Biochemist: The target is the large-subunit ribosomal protein L7AE from Oenococcus.

Target sequence: MAKRAGFLVSGQTVVERAIRKQKISMVIIANDASENTKKDFEDLIRERITIVNQFSSTEISQAIGQTRKILGISDPGITKQIKELLKEVTL

Starting nanobody, numbered sequentially along its chain: QVQLQESGGGLVQPGGSLRLSCAASGFNGLPLRESWVRQAPGEGREWVSVINVFINRRIYVDSVKGRFTIARDNVKNTLYLLMDSLKSDDTAVYYCAKQALSLSGKPKYYWGQGTQVTVSS

Backbone model:
């Protein structure tokens, strides 16, 4: 695998810890995660970090090769690229 | 090794329908953007339709609105373009393109090989 883990962390506990250390710029929560899990992250974040929730746990797990429901993006450059896509409204 | 392969093209009469598919193999990463692009003979590439996967938004070029539908099957990891009411102006090679966020790198673009759509009487 790559020498460096890069810009993603995964798993609820790991992501929560990274959020508290202000190391996360965006959170991806599986759309099939429980309402309690979604609320816990909303409460922890308090609108300071963008939450994205349109991916299923199957999609997230396939993307990272592990069973996971929660991802955190720690790279500001990657977060910026994603935010530009969120603003896209025309071709 | 990511490979995208389009299928479902062919010869069809005006007013007809086709369903294009784009299958991915070796694909890993979180999908960001998936699209169909076409190229008519002697012309440049034209974006036809885009799914911005992150916000679940579908965008179409004006000339195909109401006639074409872009769709994803998340289980099969397959992108579709449903084409209805085809016109001769739709004749082109259709490519799928995908952008994904990789585990250890920057977002990457992937392109398929193309499938020919010919609309002729």
């Amino acid at each position: 695998m790559a020498k460096r883990a890069g810009f993603l962390v995964s798993g609820q506990t790991v992501v929560e810890r990274a959020i508290r250390k202000q190391k996360i710029s965006m959170v991806i929560i599986a759309n099939d995660a429980s309402e309690n899990t979604k609320k816990d992250f909303e409460d922890l974040i308090r609108e300071r970090i963008t939450i994205v929730n349109q991916f299923s746990s199957t999609e997230i797990s396939q993307a990272i090769g592990q069973t996971r429901k929660i991802l955190g993006i720690s790279d500001p450059g990657i977060t910026k690229q994603i935010k530009e896509l969120l603003k896209e409204v025309t071709l | 090794q990511v490979q995208l392969q389009e299928s479902g093209g062919g010869l069809v009469q005006p007013g007809g329908s086709l369903r294009l598919s784009c299958a991915a193999s070796g694909f890993n990463g979180l999908p960001l953007r998936e699209s169909w692009v076409r190229q008519a003979p002697g012309e440049g590439r034209e974006w036809v339709s885009v799914i911005n996967v992150f916000i679940n938004r579908r965008i179409y070029v004006d000339s195909v609105k109401g006639r074409f539908t872009i769709a994803r099957d998340n289980v099969k990891n397959t992108l579709y373009l449903l084409m209805d009411s085809l016109k001769s102006d739709d004749t082109a090679v259709y490519y799928c393109a995908k952008q994904a966020l990789s585990l250890s790198g920057k977002p990457k673009y992937y392109w398929g090989q193309g499938t020919q759509v010919t609309v002729s009487s």

All structures and binding effects here are computed predictions, not measurements.

The binder's Pro31, in CDR1, rests against target Phe55. Suppose Pro31Trp were present. Would the nanobody become a poorer binder?

Structural biologist: No, it is predicted to be about as good as before, so the starting sequence remains the working design. Tryptophan only grazes Phe55, which may be why its large ring adds nothing. Elsewhere, binder Leu30 gains contact with target Glu59, while binder Ile59 loses target Thr90.

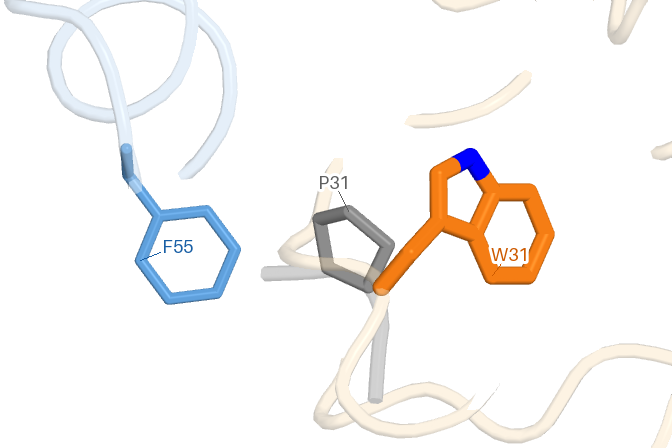
Pro31Trp beside target Phe55, with the old side chain gray, the new one orange and target residues blue. In every panel, a dashed line is a polar contact in that particular model; some don't hold up in repeat predictions, and the text doesn't count them.

Biochemist: In CDR2, Ile59 lies along the target's Val89, Thr90 and Leu91. What's the verdict on Ile59Tyr?

Structural biologist: Unfavourable, with weaker predicted binding. The variant has no reliably modelled complex, so I can only suggest that this tail of the target suits a compact aliphatic side chain better than a long aromatic one.

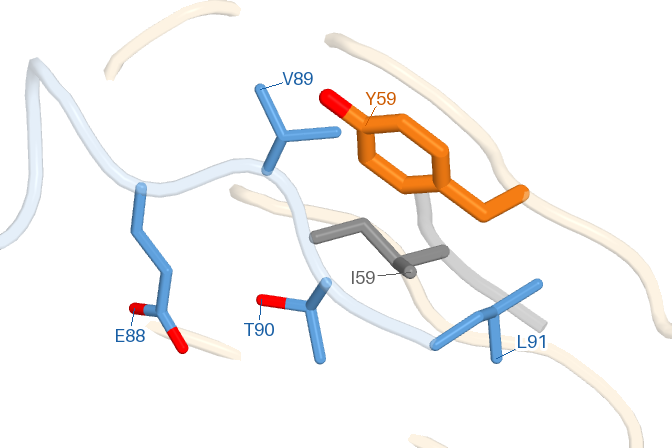
Ile59Tyr with target Glu88, Val89, Thr90 and Leu91.

Biochemist: Asn52, also in CDR2, hydrogen-bonds to the backbone of target Leu85. If Asn52Tyr were made, would you call the result a stronger or weaker binder?

Structural biologist: Weaker, by prediction, and its placement on the target is uncertain. A short amide can bond to a nearby backbone, whereas tyrosine probably carries its polar group too far out.

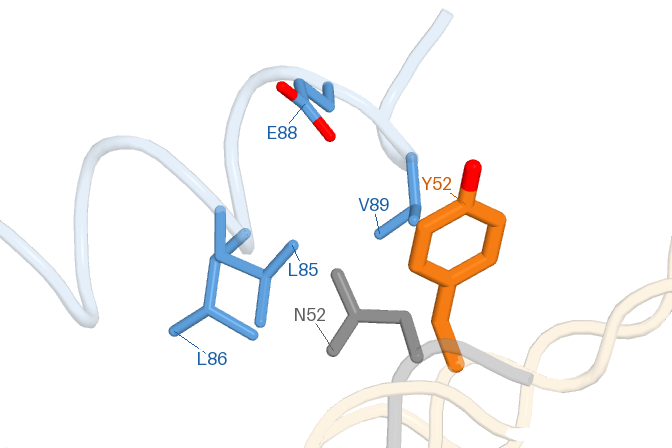
Asn52Tyr with target Leu85, Leu86, Glu88 and Val89.

Biochemist: Next door, binder Val53 leans on target Phe55. Would Val53Tyr make a poorer binder?

Structural biologist: No, computed binding is about the same, and valine stays. Tyrosine still meets Phe55. Binder Arg33 and Phe54 gain contact with target Leu85, and binder Asn52 bonds to target Glu88. But the salt bridge from binder Arg72 to target Glu59 goes, as does packing by binder Pro31 and Val50, so the changes may cancel.

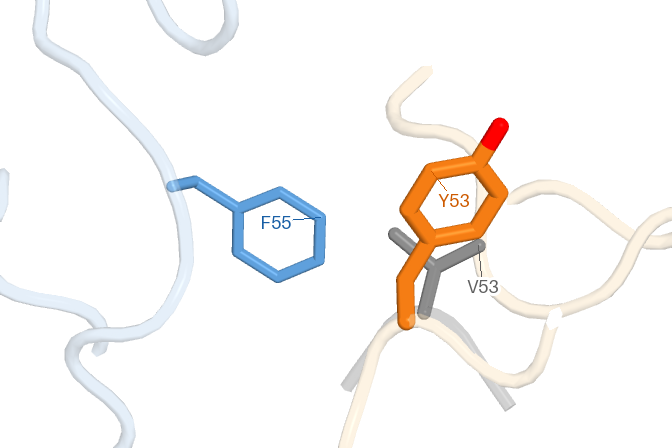
Val53Tyr beside target Phe55.

Biochemist: Asn28 in CDR1 just brushes target Ala63. What's the verdict on Asn28Phe?

Structural biologist: Neutral. Predicted binding is essentially unchanged, so the mutation isn't kept. The ring only skims target Gln62 and Ala63, probably burying too little surface to matter.

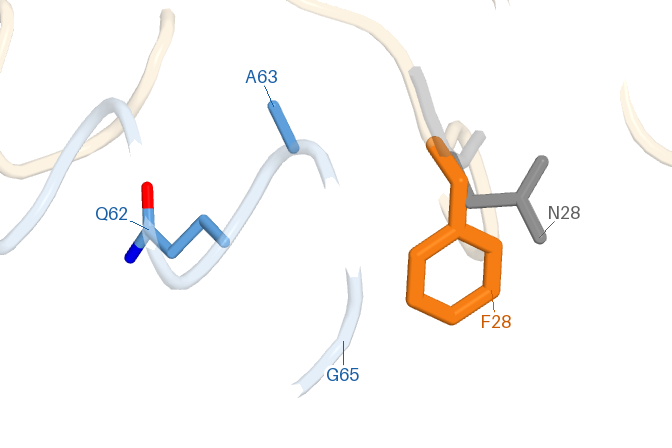
Asn28Phe with target Gln62, Ala63 and Gly65.

Biochemist: Phe54 in CDR2 sits among the target's Met26, Ile28, Val52, Phe55 and Ile82. With Phe54Leu, would you call the binder stronger or weaker?

Structural biologist: Much stronger in the predictions, and this becomes the working design. Leucine keeps target Phe55 and Ile82, and exchanges the other three for Leu85 and Leu86. Binder Asn52 adds a hydrogen bond to the backbone of target Glu88, and binder Arg33 reaches Leu85, though binder Val50 loses target Leu91. My inference is that the smaller, branched side chain fits the hydrophobic face of that helix better and lets its neighbours settle.

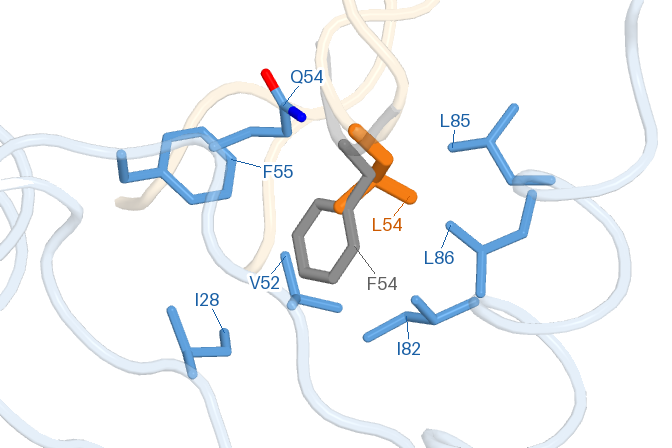
Phe54Leu among target Ile28, Val52, Phe55, Ile82, Leu85 and Leu86.

Biochemist: With Leu54 in place, binder Ile59 contacts the target from Glu88 through Leu91. Suppose Ile59Tyr were present now. Would binding be poorer?

Structural biologist: Yes, it is predicted to be poorer. Tyrosine keeps target Val89, Thr90 and Leu91 and bonds to the Glu88 backbone, but binder Asn52 loses its own bond there. Binder Val50 replaces Trp47 against Leu91, and binder Arg33 leaves target Leu85. The new hydrogen bond apparently doesn't repay the disturbance.

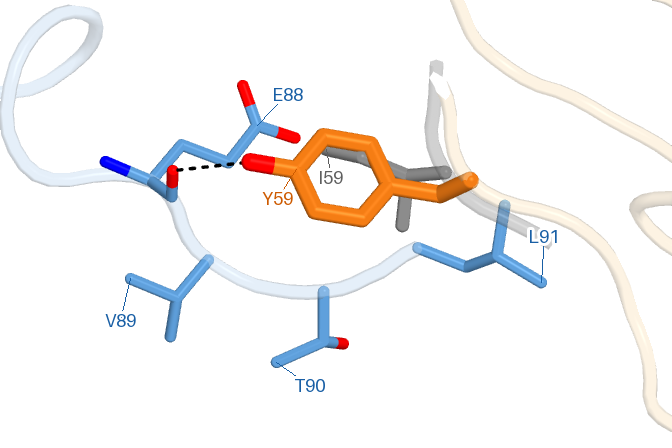
Ile59Tyr in the Leu54 design, with target Glu88 through Leu91.

Biochemist: Gly29 in CDR1 makes only glancing contact with target Ala63. What's the verdict on Gly29Phe?

Structural biologist: Neutral, with modelled binding much the same, so glycine stays. Phenylalanine hardly engages Ala63 either, suggesting that the ring finds no pocket here.

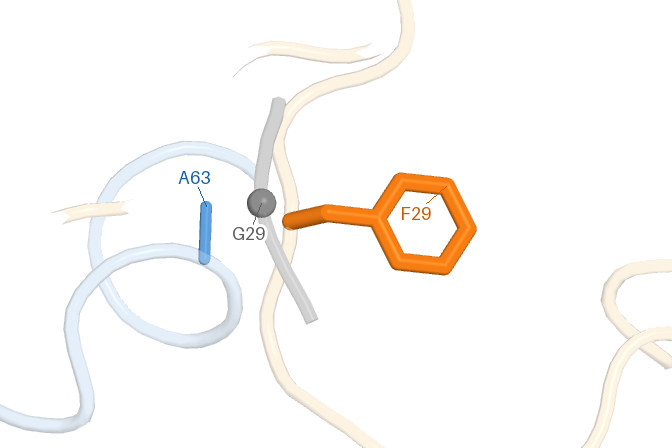
Gly29Phe beside target Ala63.

Biochemist: Ile55 in CDR2 presses against target Leu86. If Ile55Tyr were made, would the binder be stronger or weaker?

Structural biologist: Far weaker, the prediction says, with no dependable bound arrangement. Isoleucine against leucine is a good aliphatic match, which a longer ring with a polar tip plausibly spoils.

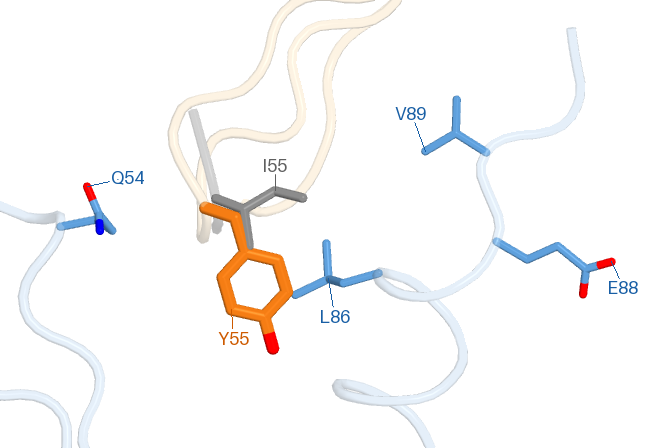
Ile55Tyr with target Gln54, Leu86, Glu88 and Val89.

Biochemist: Its CDR2 neighbour Asn56 scarcely reaches target Gln54. Suppose Asn56Tyr were present. Would that be a poorer binder?

Structural biologist: Yes, it is expected to be poorer. Tyrosine makes fuller contact with Gln54, and binder Val50 regains target Leu91, so the contacts don't explain the decline.

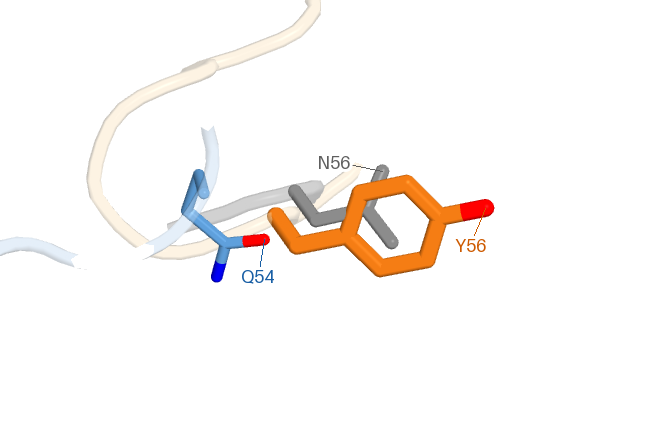
Asn56Tyr beside target Gln54.

Biochemist: Arg57 in CDR2 lies against target Val89 and hydrogen-bonds to its backbone. What's the verdict on Arg57Trp?

Structural biologist: Very unfavourable, with much weaker predicted binding and no trustworthy model of the complex. Arginine offers a flexible stalk for packing and a polar tip for bonding, a combination that rigid tryptophan probably can't reproduce.

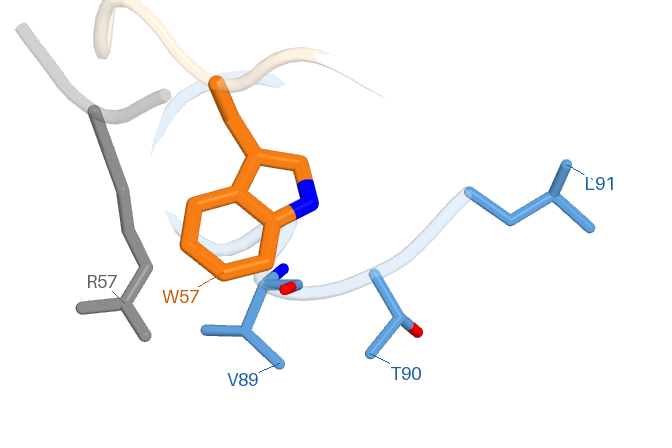
Arg57Trp with target Val89, Thr90 and Leu91.

Biochemist: Back to binder Ile55, on target Leu86. Would you call Ile55Ser stronger or weaker?

Structural biologist: Far weaker, as computed, and the binder can't be placed with confidence. Serine is likely too small and polar to cover Leu86. Taken with tyrosine, that suggests both size and hydrophobicity matter here.

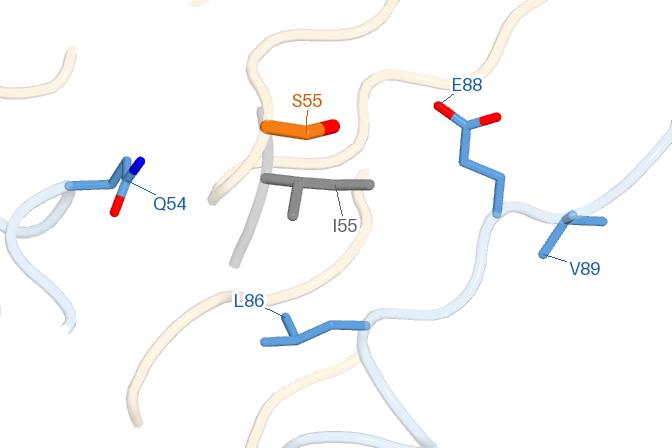
Ile55Ser with target Gln54, Leu86, Glu88 and Val89.

Biochemist: And binder Arg57, with its packing and backbone bond at target Val89: suppose Arg57Phe were present. Would binding be poorer?

Structural biologist: Yes, predicted binding is far poorer, and the bound geometry is unresolved. Phenylalanine's side chain can't donate a hydrogen bond. Since tryptophan can and also fares badly, arginine's reach, flexibility or charge may be what counts.

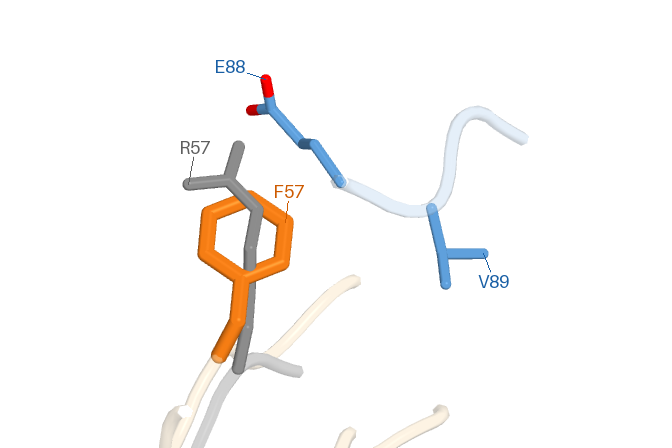
Arg57Phe with target Glu88 and Val89.

Biochemist: In the working design, binder Pro31 only grazes target Phe55. What's the verdict on Pro31Ile?

Structural biologist: Favourable: predicted binding improves, and Ile31 joins Leu54 in the working design. Isoleucine itself still only brushes Phe55, but binder Leu32 now settles against that ring. Binder Arg33 and Leu103 lose target Leu85 and Leu8, respectively. The benefit may be indirect, through the shape of CDR1. Removing proline may not be enough, since tryptophan is neutral here, albeit in the starting sequence.

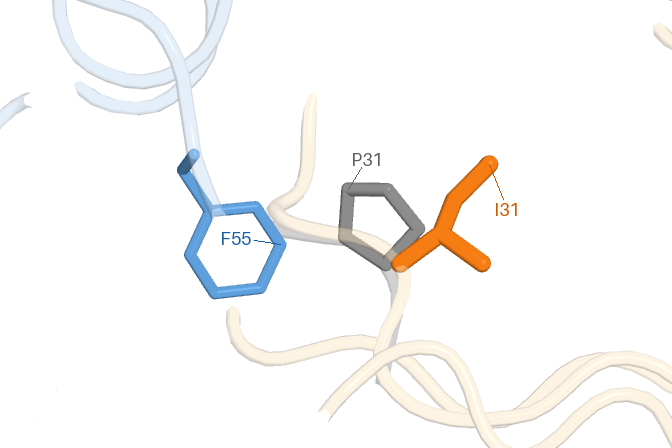
Pro31Ile beside target Phe55.

Biochemist: Binder Asn52 now bonds to the backbones of target Leu85 and Glu88. If Asn52Arg were made, would the result be stronger or weaker?

Structural biologist: Far weaker by prediction, with no credible complex to inspect. Arginine has hydrogen-bond donors to spare, but like tyrosine it is probably too long for a spot so near the target's backbone.

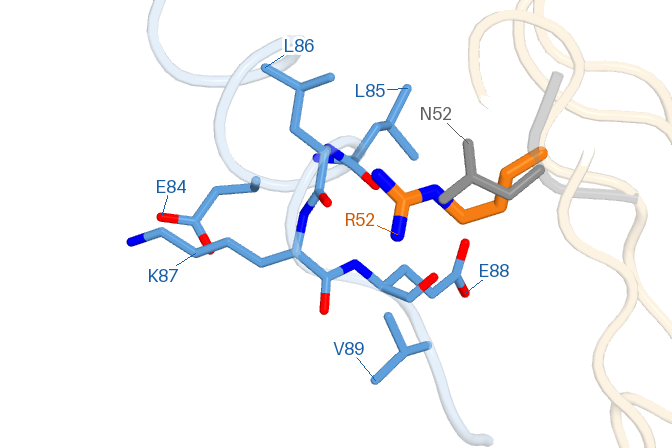
Asn52Arg laid onto the working design's pose, with target Glu84 through Val89.

Biochemist: In CDR3, Pro107 contacts target Ile78 and Gln81. Suppose Pro107Phe were present. Would this become a poorer binder?

Structural biologist: No, a better one in the predictions, and the working design takes it on. Phenylalanine keeps both contacts and extends to target Ile82, plausibly covering more of that helix's hydrophobic face. Binder Gly29 gains a backbone-to-backbone hydrogen bond with target Ala63, binder Asn56 meets target Gln54, and binder Arg72 forms a salt bridge with target Glu59. Binder Leu30 gives up target Glu59 and Ile60, and binder Leu32 leaves target Phe55, so the effect may not be purely local.

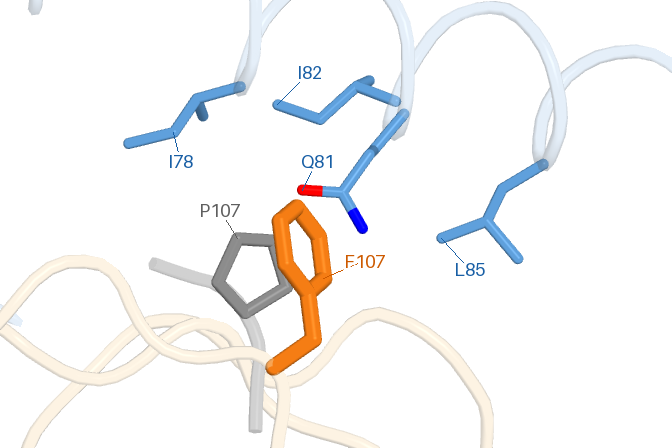
Pro107Phe with target Ile78, Gln81, Ile82 and Leu85.

Biochemist: Gln99 in CDR3 lightly touches target Leu85. What's the verdict on Gln99Ile?

Structural biologist: Strongly unfavourable, with far weaker computed binding. Isoleucine does pack against Leu85, and binder Val50 picks up target Val89. However, target Glu88 loses its salt bridge and packing with binder Arg33, and its backbone bond with binder Asn52. The added hydrophobic contact seems to cost a more valuable polar network.

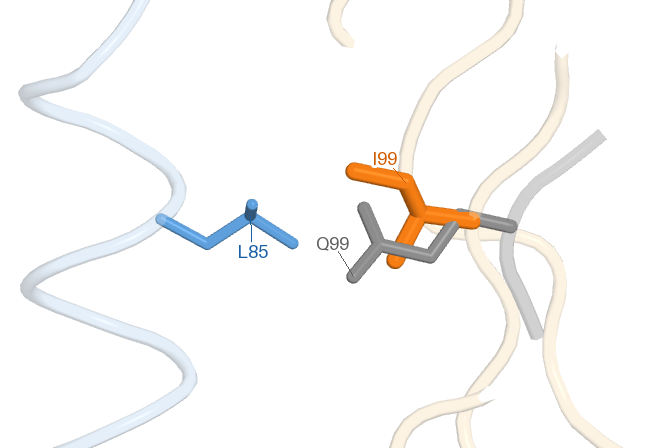
Gln99Ile beside target Leu85.

Biochemist: Which design comes out best overall?

Structural biologist: The one carrying Phe54Leu, Pro31Ile and Pro107Phe. It is predicted to bind far better than the start, and its interface is modelled with confidence.

Final sequence: QVQLQESGGGLVQPGGSLRLSCAASGFNGLILRESWVRQAPGEGREWVSVINVLINRRIYVDSVKGRFTIARDNVKNTLYLLMDSLKSDDTAVYYCAKQALSLSGKFKYYWGQGTQVTVSS

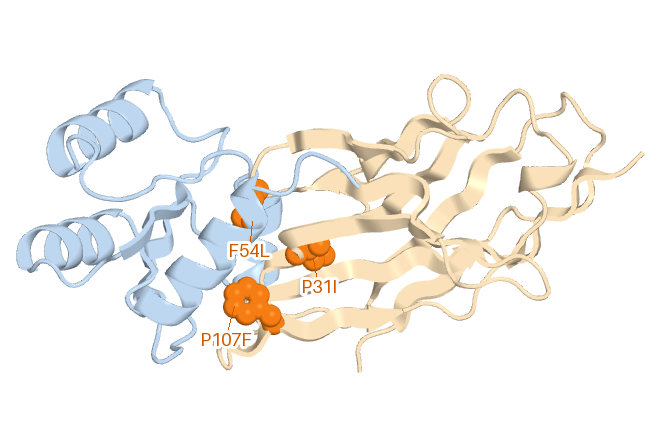
The final complex, with the target pale blue, the binder pale orange and the side chains from Pro31Ile, Phe54Leu and Pro107Phe as orange spheres.

Biochemist: So what does this target want from a binder?

Structural biologist: The predictions favour well-fitted hydrophobic side chains over target Phe55 and the helix bearing Ile78, Ile82, Leu85 and Leu86. On the binder, that means leucine at 54, isoleucine at 55 and phenylalanine at 107, supported by Leu30, Leu32, Val53 and Leu101. Isoleucine at 31 seems to help indirectly. Along the target's tail, from Glu88 to Leu91, they favour arginine at binder position 57 and isoleucine at 59, with framework Trp47 alongside.

The modelled polar anchors are binder Asn52, a short amide bonding to the target's backbone, and the salt bridges from binder Arg33 and Arg72 to target Glu88 and Glu59. Keeping glutamine at 99 appears to preserve the network around Glu88.

The predictions argue against tyrosine at binder positions 52, 55, 56 and 59, tryptophan or phenylalanine at 57, arginine at 52, serine at 55 and isoleucine at 99. The aromatic rings tried at 28, 29, 31 and 53 bring no expected gain. Extra bulk is favoured where it reaches hydrophobic surface while leaving the polar anchors intact.